# Tuning an antibody Fv against a Serratia helix-turn-helix protein

A methionine, flanked by acidic residues on a helix, lay at the center of this site on a helix-turn-helix domain-containing protein from Serratia. All structures here were modeled, and the effects on binding are computed estimates that no experiment has checked.

Target: MNTFRCCINQLAKERGITIKQIAQRIGVSRSTAVRMMNSDALSQSGRQMFAIAVGVTLKDINEICRMIDEMEGDFKKGDNHGH

Starting Fv: VH: EVHLVESGGGLVQPGRSLRLSCAASGFTFSDHSMHWVRQAPGKGLEWVSDISKDSSYIGYADSVKGRFTVSRDNAKNSLYLQMNSLRGEDTAIYYCAKAPSGSYSILGRGLTVWGQGTTVTVSS VL: DIQMTQSPILLSASVGDRVTITCRASQSIGDYLNWYQQRTNGSPRLLIYAADNLLSGVPSRFSGSGSGTDFTLTINSLQPDDEADYYCQQSYEDSPITFGAGTRLEIK

In silico complex, binder last:
Amino acid sequence: MNTFRCCINQLAKERGITIKQIAQRIGVSRSTAVRMMNSDALSQSGRQMFAIAVGVTLKDINEICRMIDEMEGDFKKGDNHGH
Amino acid sequence: EVHLVESGGGLVQPGRSLRLSCAASGFTFSDHSMHWVRQAPGKGLEWVSDISKDSSYIGYADSVKGRFTVSRDNAKNSLYLQMNSLRGEDTAIYYCAKAPSGSYSILGRGLTVWGQGTTVTVSS
Amino acid sequence: DIQMTQSPILLSASVGDRVTITCRASQSIGDYLNWYQQRTNGSPRLLIYAADNLLSGVPSRFSGSGSGTDFTLTINSLQPDDEADYYCQQSYEDSPITFGAGTRLEIK
């Protein structure tokens, strides 16, 4: 799963926010919000729109994504679970 | 490659001391909190101690307070556990483990890297 | 300290079975719960963080759920490689962290 998507999913879960509500707050359709969340090329301004929609800062989003990337990197180096 | 290697385990008599080391490589050691976790033979995992990246915060399990001292040397990428007044119940495999860097708790700070452990046996 | 109570202590099941391991916290810990696997003679390995987030290499037959005090780890369609000890661990507090006593999963 895309790191940004994981980050937004986790924040939405903790805040009781649906993807539809995020889309409304950003001012796009639900399908457009999902496409943006799954994009590997979402800009910092795009990430800022989601930060506002879930009630955190862009700094928070970027650090959470970095932590997810670290955890995934550690897991891969330690063992490939699929054996 | 992120790697943790414990050393310094052995057989010691009750009341004696032992010093464990954990050598870290493949990551910026000084950015991470570090943990000691032990496992007695046939038993579960027991948290022993942690130390923040700059040693400004240190925690101990009640069972080891006053007897064990955790420390780190960031210049040497090393974590230490000084174990004094050892008892039979301290017999265990001792693991060092790495937490993710950063201050955000939203992700539940799991221990993402573990060493292979070093065995301490306290027996008369 | 936050007590973590795991059940069952021992679980015996067949390949293909759906198995569930539960973990209860002595106080609400939100979703700050992690699951570890430890195979025989191996070190513990983080599988799931924040109650329900699988690390990408973990097989999709594993899932986590729960919040507050009650959490579950589920393995759908048990495989031989899943024989291991499983531990929950709260991370609601930065220090101390606490582990459940563990569940030994045996394949019949």

H: and L: mark the antibody's heavy and light chains, and unprefixed residues belong to the target. Numbering is sequential along each chain.

## 1. H:P100I and H:V113P

In CDR-H3, H:Pro100 rested on the central Met71 and H:Val113 on Asp74. The variant was strongly disfavored by the calculation. No reliable pose emerged, perhaps because removing one proline and adding another distorted the loop.

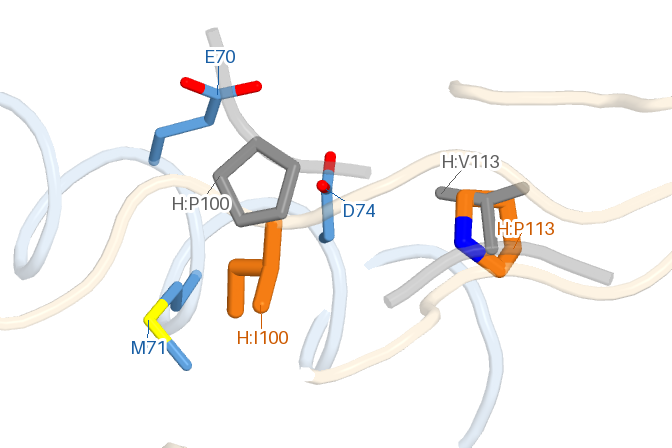
H:P100I and H:V113P overlaid on the earlier pose near Glu70, Met71 and Asp74, with old side chains gray, new ones orange and target residues blue. In every panel, a dashed line is a polar contact in that particular model; the discussion ignores those that don't recur across predictions.

## 2. H:Y104R and H:I106R

Further along CDR-H3, H:Tyr104 hydrogen-bonded to Asp60 and leaned on Glu63, while H:Ile106 contacted Leu11, Glu14 and Ile64. The calculation favored this pair, which became the running best. Neither arginine held a steady contact, although L:Tyr32 gained a hydrogen bond to Glu14. Positive charge may have suited the acidic surroundings.

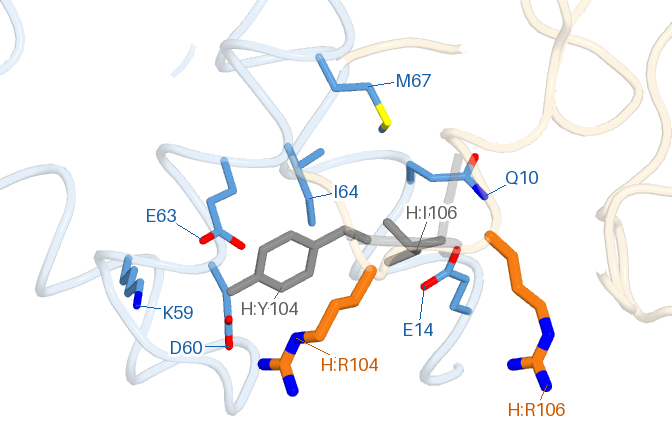
H:Y104R and H:I106R near Glu14, Asp60, Glu63 and Ile64.

## 3. H:H32L and L:L55V

H:His32 in CDR-H1 hydrogen-bonded to Glu70, and L:Leu55 in CDR-L2 covered Met71, Glu72 and Phe75. These changes were heavily disfavored, leaving no dependable pose. Leucine cannot make that hydrogen bond, and valine may have been too short for the patch.

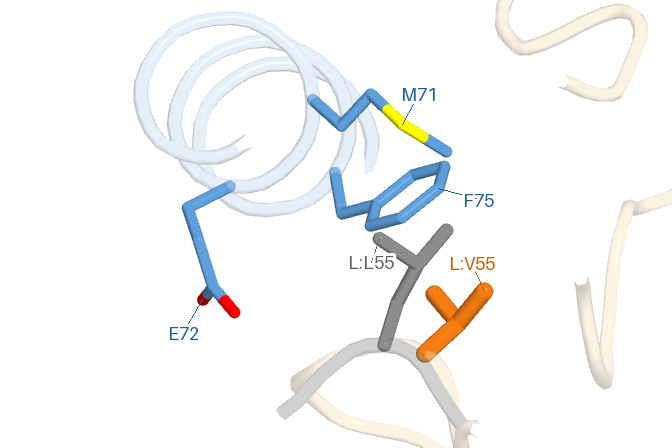
L:L55V beside Met71, Glu72 and Phe75.

## 4. H:G108D and L:D52S

H:Gly108 in CDR-H3 only grazed Met67, while L:Asp52 in CDR-L2 formed a salt bridge with Lys13. The calculation strongly disfavored the variant and could not place it confidently. Either losing the charge pair or putting a carboxylate near Met67 could have been responsible.

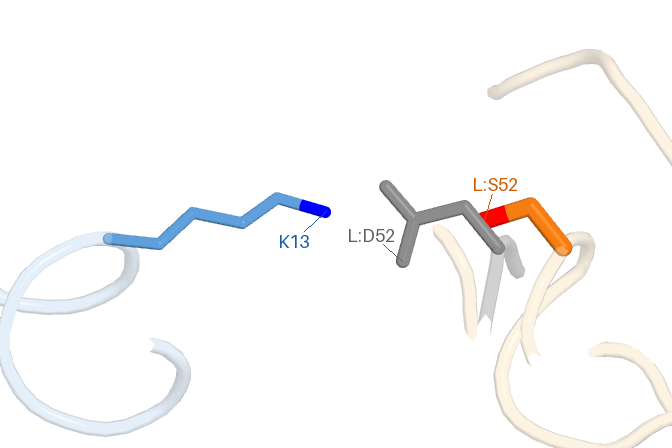
L:D52S beside Lys13.

## 5. L:Y32L and L:S56V

L:Tyr32 in CDR-L1 hydrogen-bonded to Glu14, and L:Ser56 in CDR-L2 to Glu72. This variant, too, was sharply disfavored. Its pose was uncertain, plausibly because both changes replaced a hydroxyl-bearing side chain with hydrocarbon beside a glutamate.

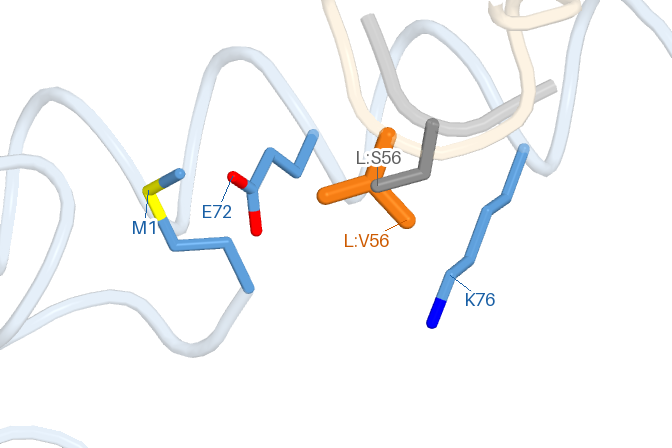
L:S56V near Met1, Glu72 and Lys76.

## 6. L:Y49W and L:S56N

The framework residue L:Tyr49 touched only Met71, and L:Ser56 bonded to Glu72 through both backbone and side chain. Strongly favored by the calculation, this variant became the running best.

L:Trp49 spanned Cys6, Gln10, Ile68 and Met71, so its larger ring probably filled space between the helices. L:Asn56 kept the backbone bond to Glu72 and added one to the backbone of Met1. The L:Tyr32 bond disappeared.

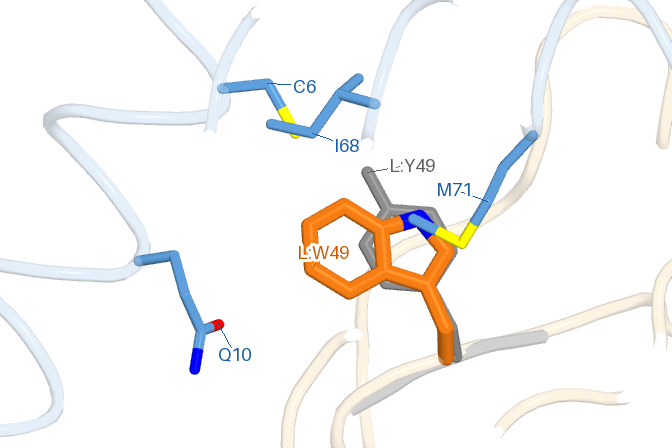
L:Y49W among Cys6, Gln10, Ile68 and Met71.

## 7. H:A99H and H:R104Y

H:Ala99 in CDR-H3 brushed Glu70, and H:Arg104 had no consistent partner. The calculation had no real preference, so the running best stood. Histidine also only brushed Glu70 and tyrosine found no stable contact, which fit the neutral result.

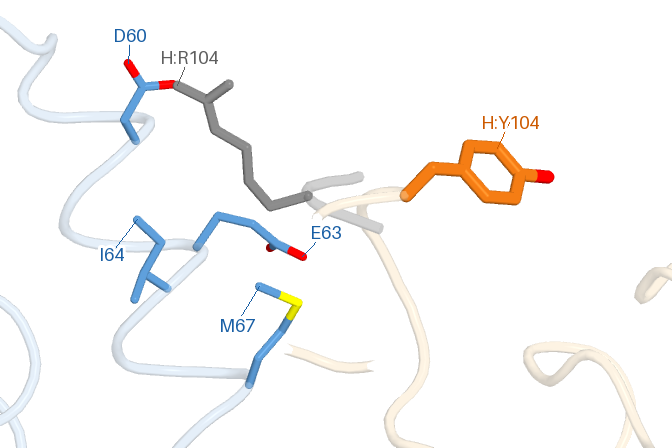
H:R104Y near Asp60, Glu63, Ile64 and Met67.

## 8. H:L107P and L:L55R

H:Leu107 in CDR-H3 lay against Gln10 and Ile64, and L:Leu55 against Met71, Glu72 and Phe75. The pair was disfavored by a wide margin.

Proline lost contact. Arginine kept leucine's neighbors and bonded to the backbone of Met71 and Gly73, but the pose shifted. H:Lys98 lost its salt bridges to Glu70 and Asp74, and H:His32 its bond to Glu70, losses that likely outweighed the gains.

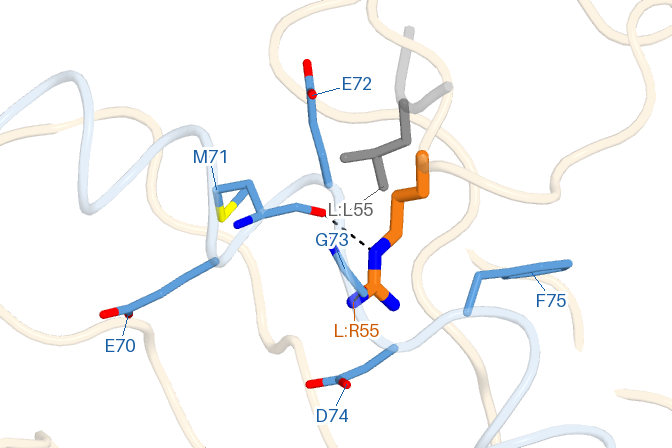
L:L55R near Met71, Glu72, Gly73 and Phe75.

## 9. H:R104Y and H:L107V

H:Arg104 lacked a regular contact, whereas H:Leu107 reached Gln10 and Ile64. The calculation disfavored the combination. Tyrosine settled on Glu63 and Ile64, but valine retained only Ile64, suggesting a cost to shortening that side chain.

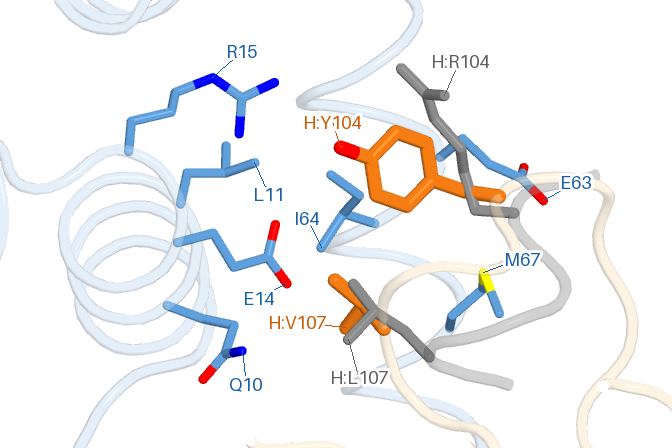
H:R104Y and H:L107V near Gln10, Glu63 and Ile64.

## 10. H:A99H and H:L107V

Here the same leucine was replaced together with H:Ala99, which skimmed Glu70. Again the variant was disfavored. Histidine made no lasting contact, and valine touched only Met67. Valine was common to variants 9 and 10, while their other changes were neutral together in variant 7, making it the likelier cause.

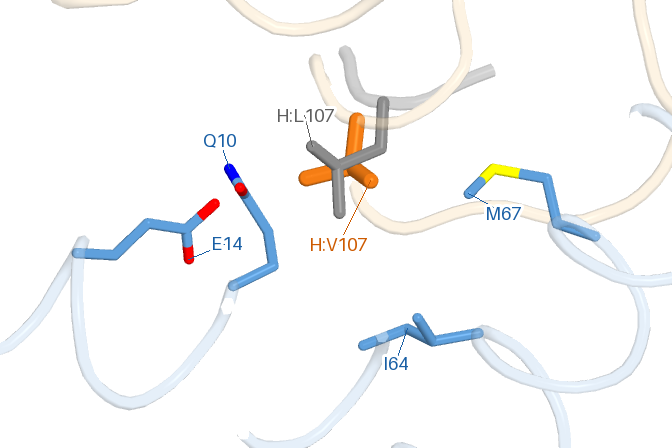
H:L107V near Gln10, Ile64 and Met67.

## 11. H:R104Y and L:D52S

H:Arg104 was unengaged, while L:Asp52 lay against Lys13 in a salt bridge. This pairing was disfavored by the calculation. Tyrosine contacted Asp60 and Ile64, and H:Leu107 left Ile64. Serine hydrogen-bonded to Lys13, probably a poor substitute for the charge pair, consistent with variant 4.

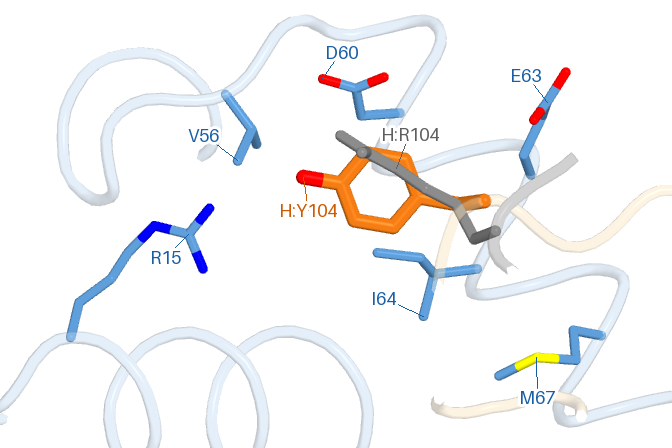
H:R104Y near Asp60, Glu63 and Ile64.

## 12. H:L107K and L:W49Y

H:Leu107 met Gln10 and Ile64, and L:Trp49 bridged Cys6, Gln10, Ile68 and Met71. The calculation came out heavily against this variant, with no trustworthy pose. Earlier designs had docked with L:Tyr49, so lysine on a nonpolar patch may have compounded the loss of the larger ring.

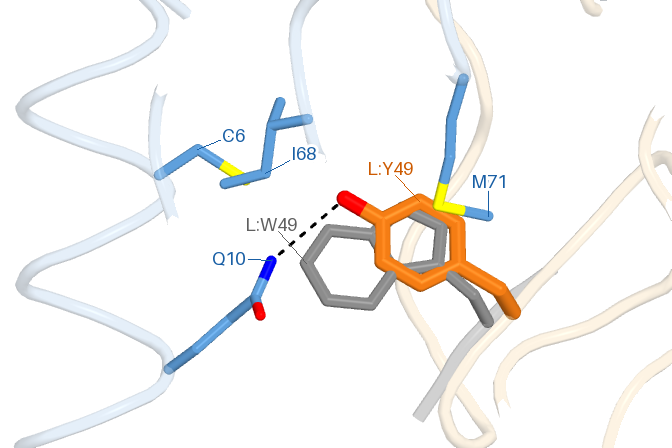
L:W49Y among Cys6, Gln10, Ile68 and Met71.

## 13. H:A99R and H:P100R

H:Ala99 scarcely reached Glu70, and H:Pro100 sat on Glu70 and Met71. The two arginines were strongly disfavored. H:Arg99 found no steady partner. H:Arg100 contacted Met67 and paired with Glu70, but approached the like-charged Arg66. Neighboring H:Ser101 lost its bonds to Arg66 and its backbone bond to Glu70, suggesting a disturbed loop.

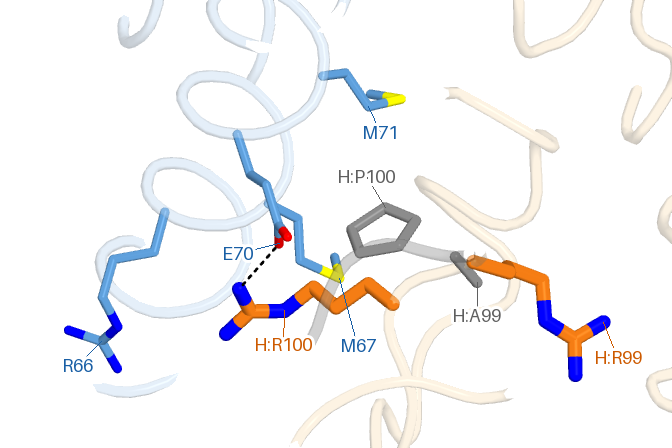
H:A99R and H:P100R near Arg66, Met67, Glu70 and Met71.

## 14. H:S101A and L:L55V

H:Ser101 held Arg66 and Glu70 through backbone and hydroxyl, and L:Leu55 covered Met71, Glu72 and Phe75. The calculation strongly disfavored the changes and gave no clear pose. The echo of variant 3 cast suspicion on the shorter valine.

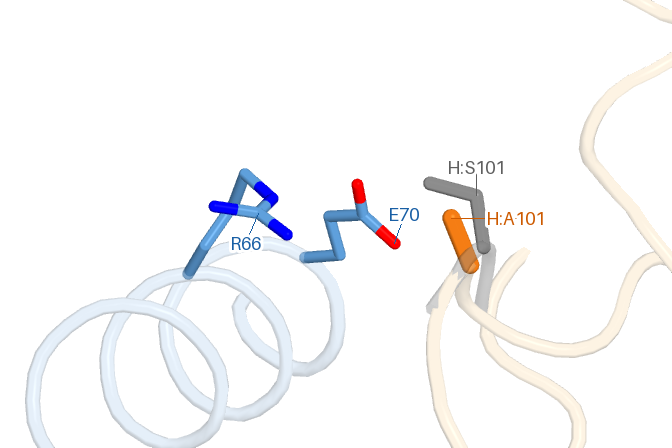
H:S101A beside Arg66 and Glu70.

## 15. H:R104Y and H:G110V

Neither H:Arg104 nor H:Gly110, both in CDR-H3, engaged the target consistently. This variant was favored and became the running best.

H:Tyr104 now hydrogen-bonded to Gln10 and Glu14 and lay against Ile64 and Met67. H:Arg106 gained a salt bridge to Glu14, and H:Ser103 a backbone bond to Glu63, while H:Pro100 left Met71. Valine made no steady contact. Since tyrosine had brought no gain in other pairings, valine may have helped by reshaping the loop.

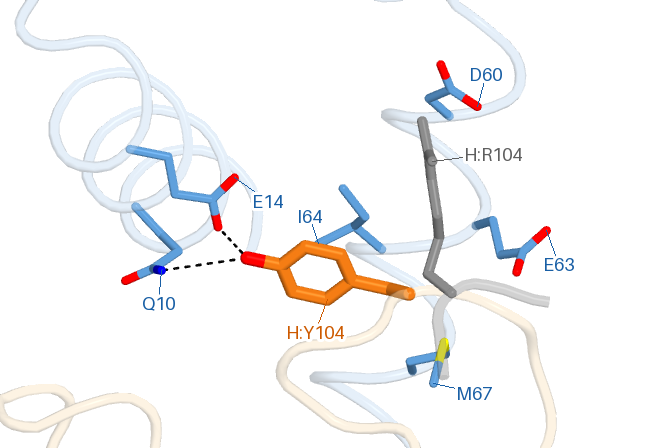
H:R104Y near Gln10, Glu14, Ile64 and Met67.

## 16. H:S101A and L:N56S

H:Ser101 bonded to Arg66 and Glu70, and L:Asn56 to Glu72 and the backbone of Met1. The variant was neither favored nor disfavored, and was not carried forward. Alanine kept both backbone bonds, and serine bonded to Glu72. The H:Ser101 hydroxyl and the Met1 contact thus looked dispensable, pointing toward L:L55V as the problem in variant 14 and L:Y49W as the gain in variant 6.

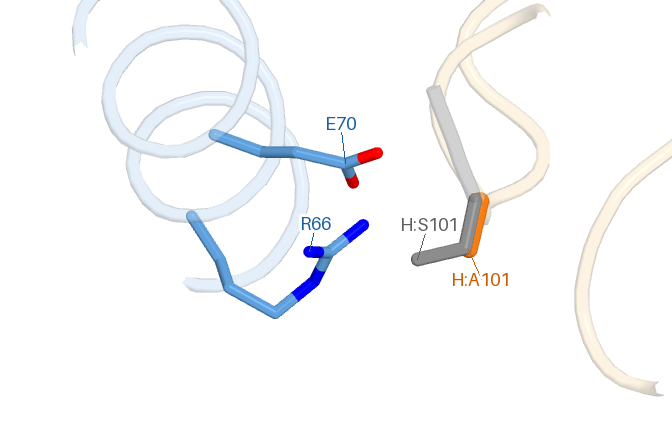
H:S101A beside Arg66 and Glu70.

## What the predictions favor

Variant 15 was best overall, strongly favored over the start and with a confidently modeled interface. It carried H:I106R, H:G110V, L:Y49W and L:S56N, with H:Tyr104 restored.

Final Fv: VH: EVHLVESGGGLVQPGRSLRLSCAASGFTFSDHSMHWVRQAPGKGLEWVSDISKDSSYIGYADSVKGRFTVSRDNAKNSLYLQMNSLRGEDTAIYYCAKAPSGSYSRLGRVLTVWGQGTTVTVSS VL: DIQMTQSPILLSASVGDRVTITCRASQSIGDYLNWYQQRTNGSPRLLIWAADNLLNGVPSRFSGSGSGTDFTLTINSLQPDDEADYYCQQSYEDSPITFGAGTRLEIK

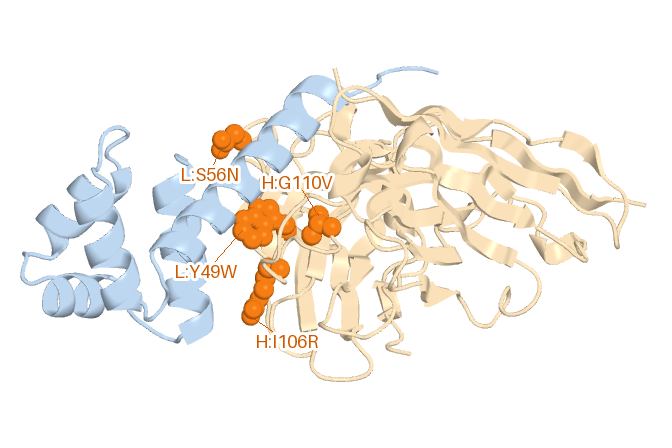
The final complex, with the target pale blue, the binder pale orange and side chains differing from the start as orange spheres.

The predictions favored broad nonpolar coverage of Met67, Ile68, Met71 and Phe75, supplied by L:Trp49, L:Leu55 and H:Leu107. Complementary charges surrounded this patch: H:Lys98 for Glu70 and Asp74, H:Arg106 for Glu14, L:Asp52 for Lys13 and L:Arg45 for Asp79. Serine or asparagine at L:56 suited Glu72, backbone bonds from H:101 held Arg66 and Glu70, and H:Tyr104 contributed when paired with H:Val110.

Changes were always tested in pairs, so individual assignments remain inferences. On that evidence, the predictions argue against shortening or charging the two leucines, neutralizing L:Asp52, or replacing H:Pro100 with a bulky residue.